Target, the CRISPR type III-B/RAMP module-associated protein Cmr5 from Pseudomonadota: MTTQNLPTMDQERARFALARIEAISKKDAVIQAEVRRYINGLPALIHMNGLGQAMAFYRSKSKGDDKKETSHKLIYDILGLWLCGKDSKGRIFSSSNDLLAAITQSDMQHYMAAQNEAQAVLEWLKKFAVALLATEEAKHE

Starting binder, a nanobody (VHH): QVQLQESGGGLVQPGGSLRLSCAASGTIISSNIMGWYRQAPGKERELVASIVDDGTPLYAESVEGRFTISRDNVKNTLYLQMNSLKPEDTAMYYCRDYNRKSWGQGTQVTVSS

Co-folded model of the target and the binder:
Amino acid sequence: MTTQNLPTMDQERARFALARIEAISKKDAVIQAEVRRYINGLPALIHMNGLGQAMAFYRSKSKGDDKKETSHKLIYDILGLWLCGKDSKGRIFSSSNDLLAAITQSDMQHYMAAQNEAQAVLEWLKKFAVALLATEEAKHE
Amino acid sequence: QVQLQESGGGLVQPGGSLRLSCAASGTIISSNIMGWYRQAPGKERELVASIVDDGTPLYAESVEGRFTISRDNVKNTLYLQMNSLKPEDTAMYYCRDYNRKSWGQGTQVTVSS
Repeated sequence: MTTQNLPTMDQERARFALARIEAISKKDAVIQAEVRRYINGLPALIHMNGLGQAMAFYRSKSKGDDKKETSHKLIYDILGLWLCGKDSKGRIFSSSNDLLAAITQSDMQHYMAAQNEAQAVLEWLKKFAVALLATEEAKHE
Repeated sequence: QVQLQESGGGLVQPGGSLRLSCAASGTIISSNIMGWYRQAPGKERELVASIVDDGTPLYAESVEGRFTISRDNVKNTLYLQMNSLKPEDTAMYYCRDYNRKSWGQGTQVTVSS
């Protein structure tokens, strides 16, 4: 085997997830700990309530305060970039760059594809968040 | 506690090969996500390759097909095989243990005629 294969879809997810989590690892330890915690819980929230309700919840927790970033907004924007971004390898939606707007305008097949894709990329986001982001204990140092 | 010691850098002509090693102590690399990063003068440190705990490799687009990350769990050592080296690969190369948030001191790779 050569030293490489063409990137699989899963490798593209991992590459994206690592880049996003590395950016968060440079932020305040409080934000890091919150993102780590919320990402760990998001797959279950999507499984129990569906992508639409999970993203509506995250949207509702995103403040309009331009001086602060919220951990919910960061995660919402990451999934929006992956599922809606014009250059994203995981793009499902072309109707809007806002994730909740795209979800609410989607047909069932695109919605189900997006839900499955969100779960797949969240596995990588979770793996890197656990490895790179501060915990509750670490944020006191 | 965690120590990451890189070696294997040097001066090489374009098209040549080098193998970097990162000997780890105070951590068990088979349980962790490990990676290689590089930093050229005046540039930010960038990902080169990483290997997750199940052995799955991940590469930057600029090195895909030329570099291979691997590890020896018995020796607790991470490797980066670098083939078809280009002047653009000139940088200080760093080993990283993601879980322990630890970096090595780096080994210089210089690709020039």

The site is mostly helical. On the target, A14, L18, W124, F128, A131 and L132 offer nonpolar surface, while R15, E22 and K127 offer charges. Residues are numbered sequentially along each chain, without an antibody scheme.

Nothing here is measured: the structures are predictions, and each verdict on binding comes from scoring their interfaces. Every change is made to the nanobody, in the best design so far, called the parent sequence.

## Variant 1: S50L and K101N

Q: CDR2's S50 grazes target L18, and CDR3's K101 grazes target A131, L132 and L133. What do S50L and K101N do together?

A: The variant is predicted to bind worse and is dropped. It has no reliable pose, so the contacts cannot show which change is responsible.

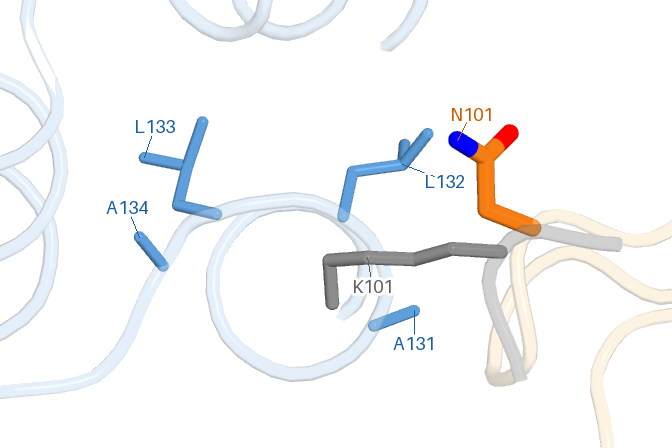
K101N near target A131, L132 and L133, with the old side chain gray, the new one orange and target residues blue. Each close-up shows one of several predicted models, with close polar atoms joined by dashes; the discussion ignores those that don't recur across predictions.

## Variant 2: Y59R

Q: In CDR2, Y59 hydrogen-bonds through its backbone to target R15. How does Y59R fare?

A: Predicted binding is reduced, and the parent sequence stays. The placement becomes uncertain, perhaps because a positive side chain is unwelcome near target R15.

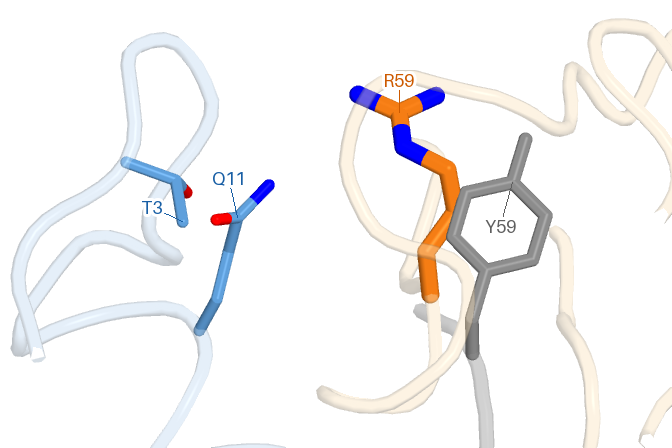
Y59R beside target T3 and Q11.

## Variant 3: P57T and Y98L

Q: CDR2's P57 hardly reaches target Q11, while CDR3's Y98 rests on target L18 and L132. What follows from P57T with Y98L?

A: This variant is predicted to bind better and becomes the parent sequence. T57 makes a backbone hydrogen bond to target Q11, and L98 keeps both leucine contacts. Binder E64 gains target P7, while binder L58 leaves target L18. Either change could help: threonine has the backbone NH that proline lacks, and leucine suits a nonpolar patch.

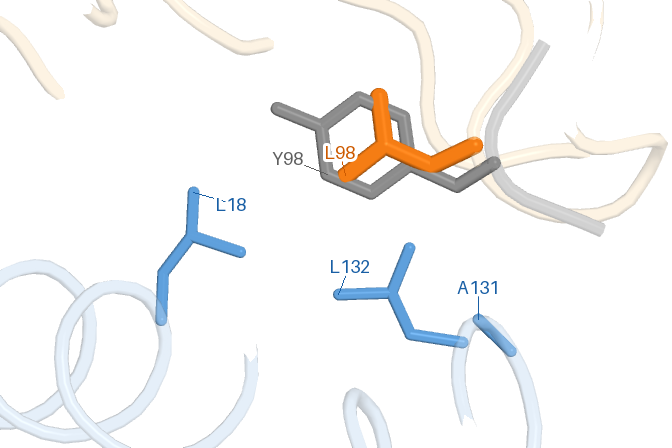
Y98L beside target L18, A131 and L132.

## Variant 4: L98H and N99T

Q: L98 lies against target L18 and L132, and its neighbor N99 brushes target A131. What happens with L98H and N99T?

A: The pair is inferior by the score and is discarded. H98 adds a hydrogen bond to target E22, but the pose shifts, costing binder Y37, L47 and V52 packing contacts. That loss may outweigh the new polar bonds.

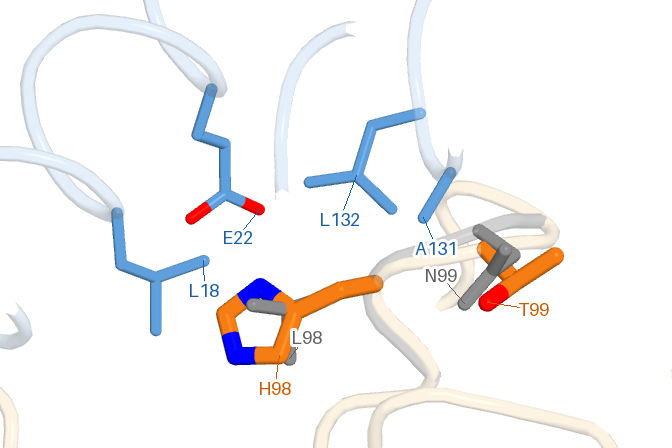
L98H and N99T near target L18, E22, A131 and L132, with the old binder laid onto the new pose.

## Variant 5: L58V and L98N

Q: CDR2's L58 contacts target A14, and L98 contacts target L18 and L132. How do L58V and L98N compare?

A: The variant is predicted to bind more weakly and is not kept. V58 touches target A14 and R15, but N98 loses target L18. Binder T57's bond to target Q11 and binder R96's salt bridge to target E22 also disappear. Shorter side chains may support the interface less well.

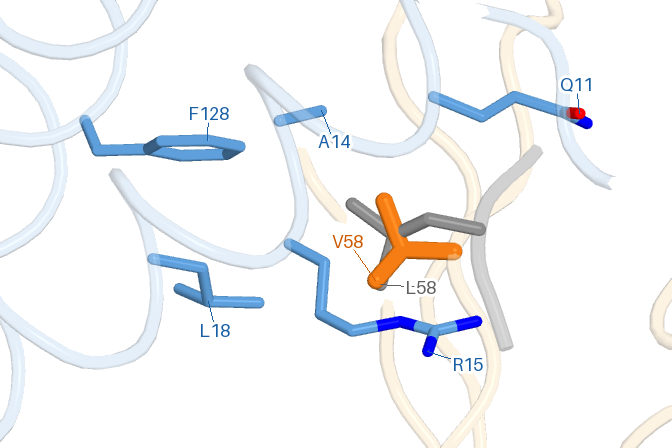
L58V beside target A14, R15, L18 and F128.

## Variant 6: I33Y

Q: In CDR1, I33 sits against target K127 and F128. What is the effect of I33Y?

A: Predicted binding is greatly reduced, so the change is dropped. No dependable pose emerges; the larger ring may not fit with the parent sequence's other side chains.

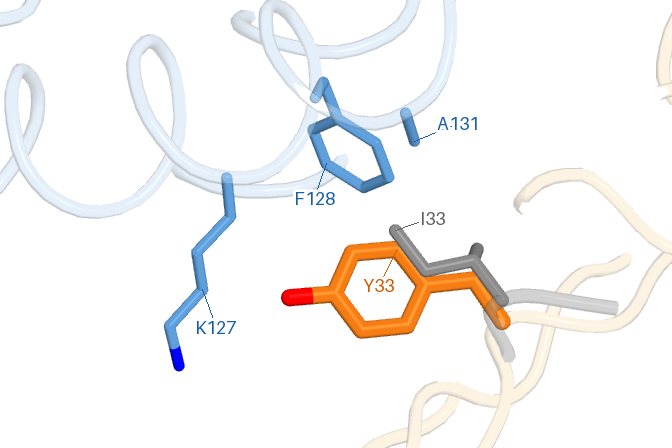
I33Y beside target K127, F128 and A131.

## Variant 7: I33S and S50T

Q: I33 covers target K127 and F128, while S50 skims target L18. What about I33S with S50T?

A: This pair is predicted to bind far worse and is discarded. The pose is again uncertain. Serine plausibly offers target F128 too little surface, though S50T may contribute.

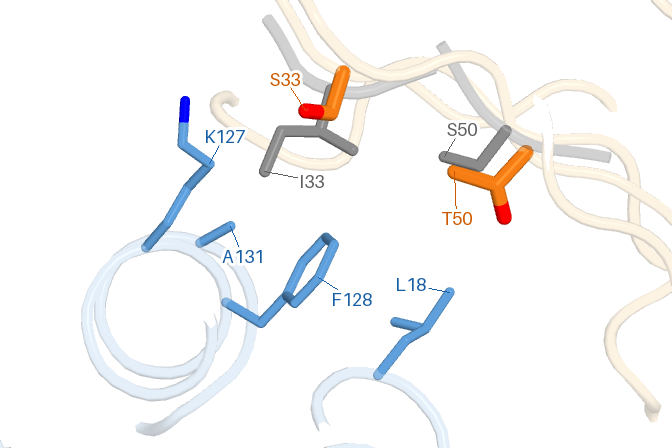
I33S and S50T near target L18, K127 and F128.

## Variant 8: I33Y and L58I

Q: I33 meets target K127 and F128, and L58 meets target A14. What comes of combining I33Y and L58I?

A: Predicted binding is improved, and both changes enter the parent sequence. Y33 extends to target A131, and I58 spans target A14, R15 and F128. The salt bridge to target K127 passes from binder D53 to D54. Since I33Y alone fared badly, tyrosine apparently depends on position 58, perhaps because both residues now press on target F128.

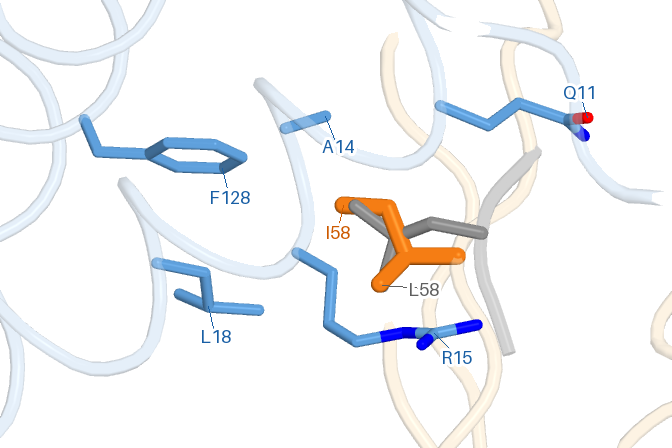
L58I beside target A14, R15, L18 and F128.

## Variant 9: Y33I and I58Q

Q: Y33 touches target K127, F128 and A131, and I58 touches target A14, R15 and F128. Where do Y33I and I58Q lead?

A: The variant is far inferior by the score and is dropped. I33 gives up target A131, and polar Q58 keeps only target A14. Thinner nonpolar packing is the likely cost, though the changes cannot be separated.

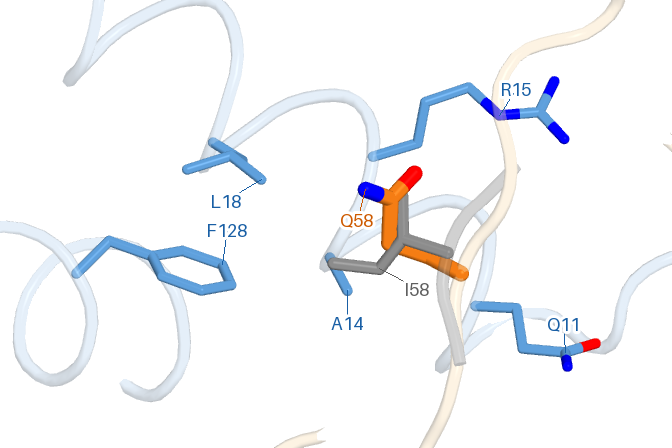
I58Q beside target A14, R15 and F128.

## Variant 10: D54E and T57L

Q: CDR2's D54 forms a salt bridge with target K127, and T57 hydrogen-bonds to target Q11. What do D54E and T57L bring?

A: Predicted binding is essentially unchanged, so the parent sequence stays. E54 has no stable contact, but binder D53 takes over the bridge, and L57 retains the backbone bond. These fallbacks may explain the tolerance.

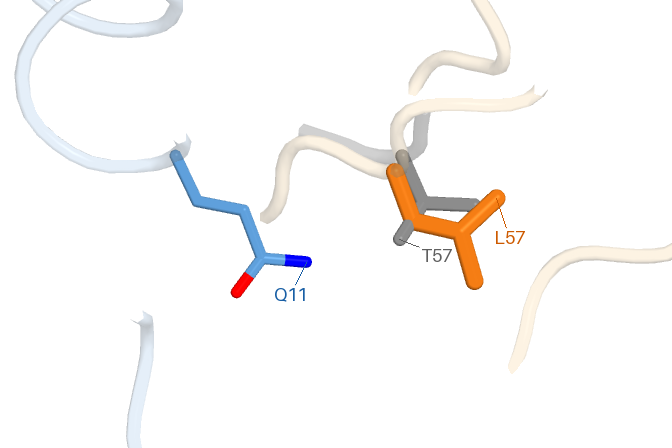
T57L beside target Q11.

## Variant 11: S50K and R96G

Q: S50 lightly touches target L18, and CDR3's R96 pairs with target E22. How does S50K with R96G turn out?

A: It is predicted to bind much more weakly and is discarded, with no trustworthy pose. Glycine removes a salt bridge, and lysine puts charge beside a leucine; either could be responsible.

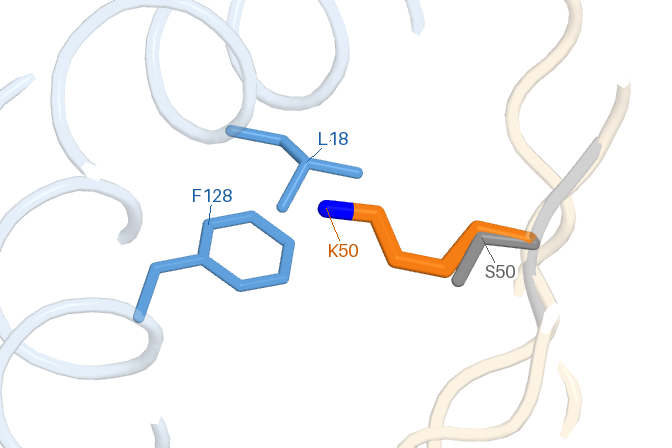
S50K near target L18 and F128, with the variant laid onto the earlier design's pose.

## Variant 12: V52I

Q: CDR2's V52 nestles against target W124 and F128. Does V52I make a difference?

A: The two are about level by the score, and valine stays. The pose shifts, I52 trades both aromatics for target K127, and binder Y33 picks up target L132. Gains and losses seem to balance.

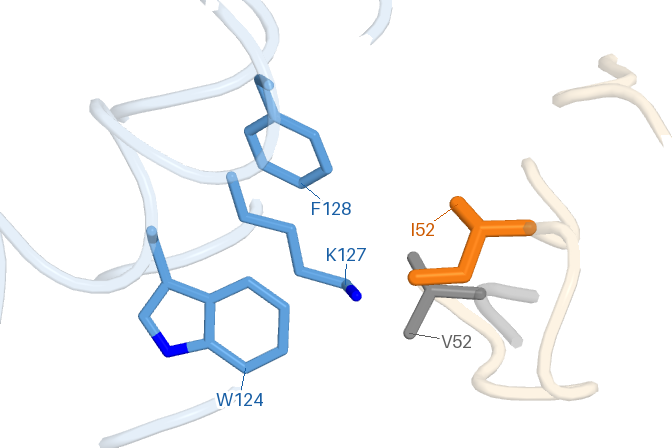
V52I beside target W124, K127 and F128.

## Variant 13: L98H

Q: In this parent sequence, L98 rests on target L132. What does L98H do alone?

A: It is predicted to bind far worse and is dropped. H98 touches target L18, E22 and L132 and hydrogen-bonds to E22. As in variant 4, the pose shifts and binder Y37 and V52 lose packing, suggesting that histidine's bond comes at the expense of the overall fit.

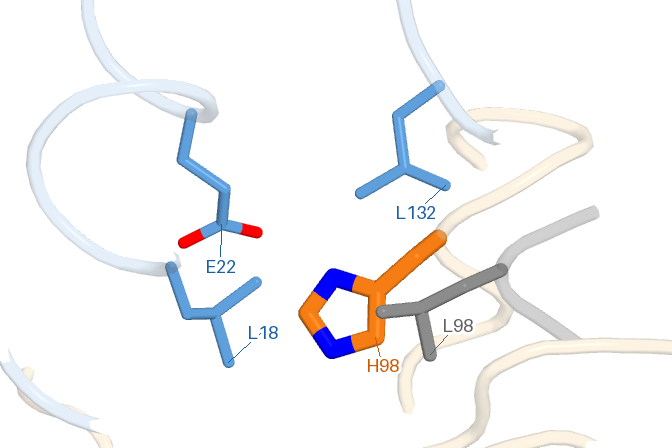
L98H beside target L18, E22 and L132.

## Variant 14: I58V and N99T

Q: I58 spans target A14, R15 and F128, while N99 grazes target A131. What results from I58V and N99T?

A: Predicted binding is sharply reduced, and neither change is kept. V58 contacts target L18 instead of F128, and T99 has no lasting contact. Losing F128 may matter, but N99T could share the blame.

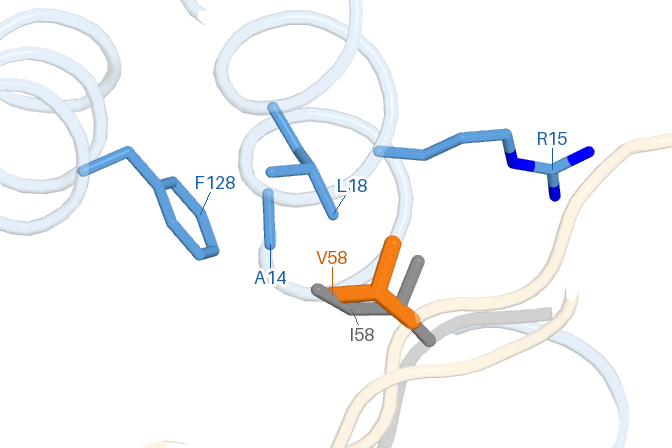
I58V beside target A14, R15, L18 and F128.

## Variant 15: V52T and Y59G

Q: V52 contacts target W124 and F128, and Y59's backbone bonds to target R15. How do V52T and Y59G perform?

A: The pair is far inferior by the score and is discarded. T52 loses target W124, and binder E64 comes close to the like-charged target E12. G59 keeps the backbone bond, so the cost may lie in lost packing, repulsion or added flexibility.

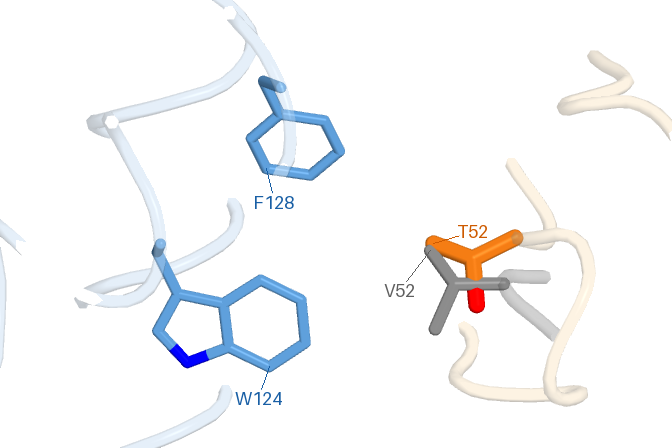
V52T beside target W124 and F128.

## Variant 16: Y59D

Q: Y59 holds target R15 through its backbone. What happens with Y59D?

A: The variant is predicted to bind much more weakly and is dropped. D59 adds a salt bridge to target R15, but binder E61 loses its own, and binder T57 loses its bonds to target Q11. Since every replacement tried here fares poorly, tyrosine may help hold this stretch in shape.

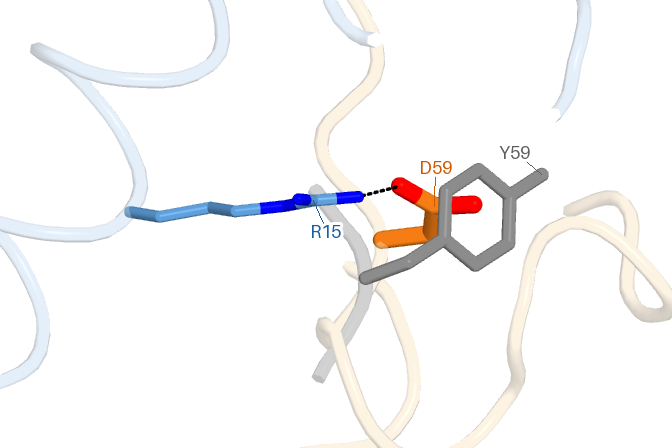
Y59D beside target R15.

## Variant 17: N99V

Q: N99 makes only glancing contact with target A131. What does N99V do?

A: It is predicted to bind more tightly and is kept. V99 just brushes target A131 and L132. Binder Y33 gains a hydrogen bond to target K127 and D53 replaces D54 in the bridge, while binder V52 loses target W124. Valine may suit this nonpolar edge, though such light contacts explain little.

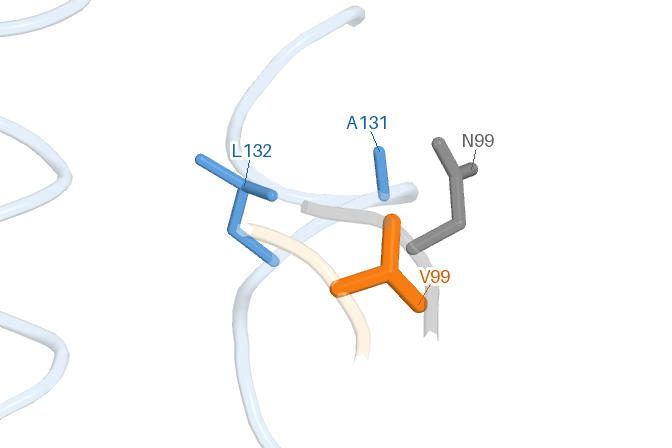
N99V beside target A131 and L132.

## What the target wants

Variant 17 is the best design overall. It carries I33Y, P57T, L58I, Y98L and N99V, and is predicted to bind far better than the start.

Final sequence: QVQLQESGGGLVQPGGSLRLSCAASGTIISSNYMGWYRQAPGKERELVASIVDDGTTIYAESVEGRFTISRDNVKNTLYLQMNSLKPEDTAMYYCRDLVRKSWGQGTQVTVSS

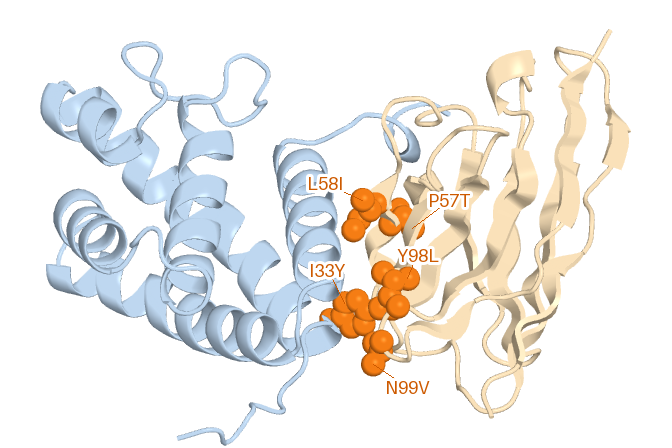
The final complex, with the target pale blue, the binder pale orange and side chains that differ from the start as orange spheres.

The predictions favor nonpolar packing around target F128, supplied by binder Y33, V52 and I58, with tyrosine at 33 favored only alongside isoleucine at 58. They also favor binder L98 against target L132, with V99 nearby. Binder L47 covers target L18, and T56 covers target W124.

Polar partners surround this patch: binder R96 and Y37 for target E22, binder E61 and E64 for target R15, and a CDR2 aspartate for target K127. Binder position 57 bonds to target Q11 through its backbone in several variants, with either threonine or leucine.

The predictions argue against histidine at binder position 98 and against replacing Y59. On the weaker evidence of paired changes, they also disfavor small or polar residues at 33 and 58, and the loss of R96. A new hydrogen bond or salt bridge brings no predicted gain here when it displaces contacts already in place.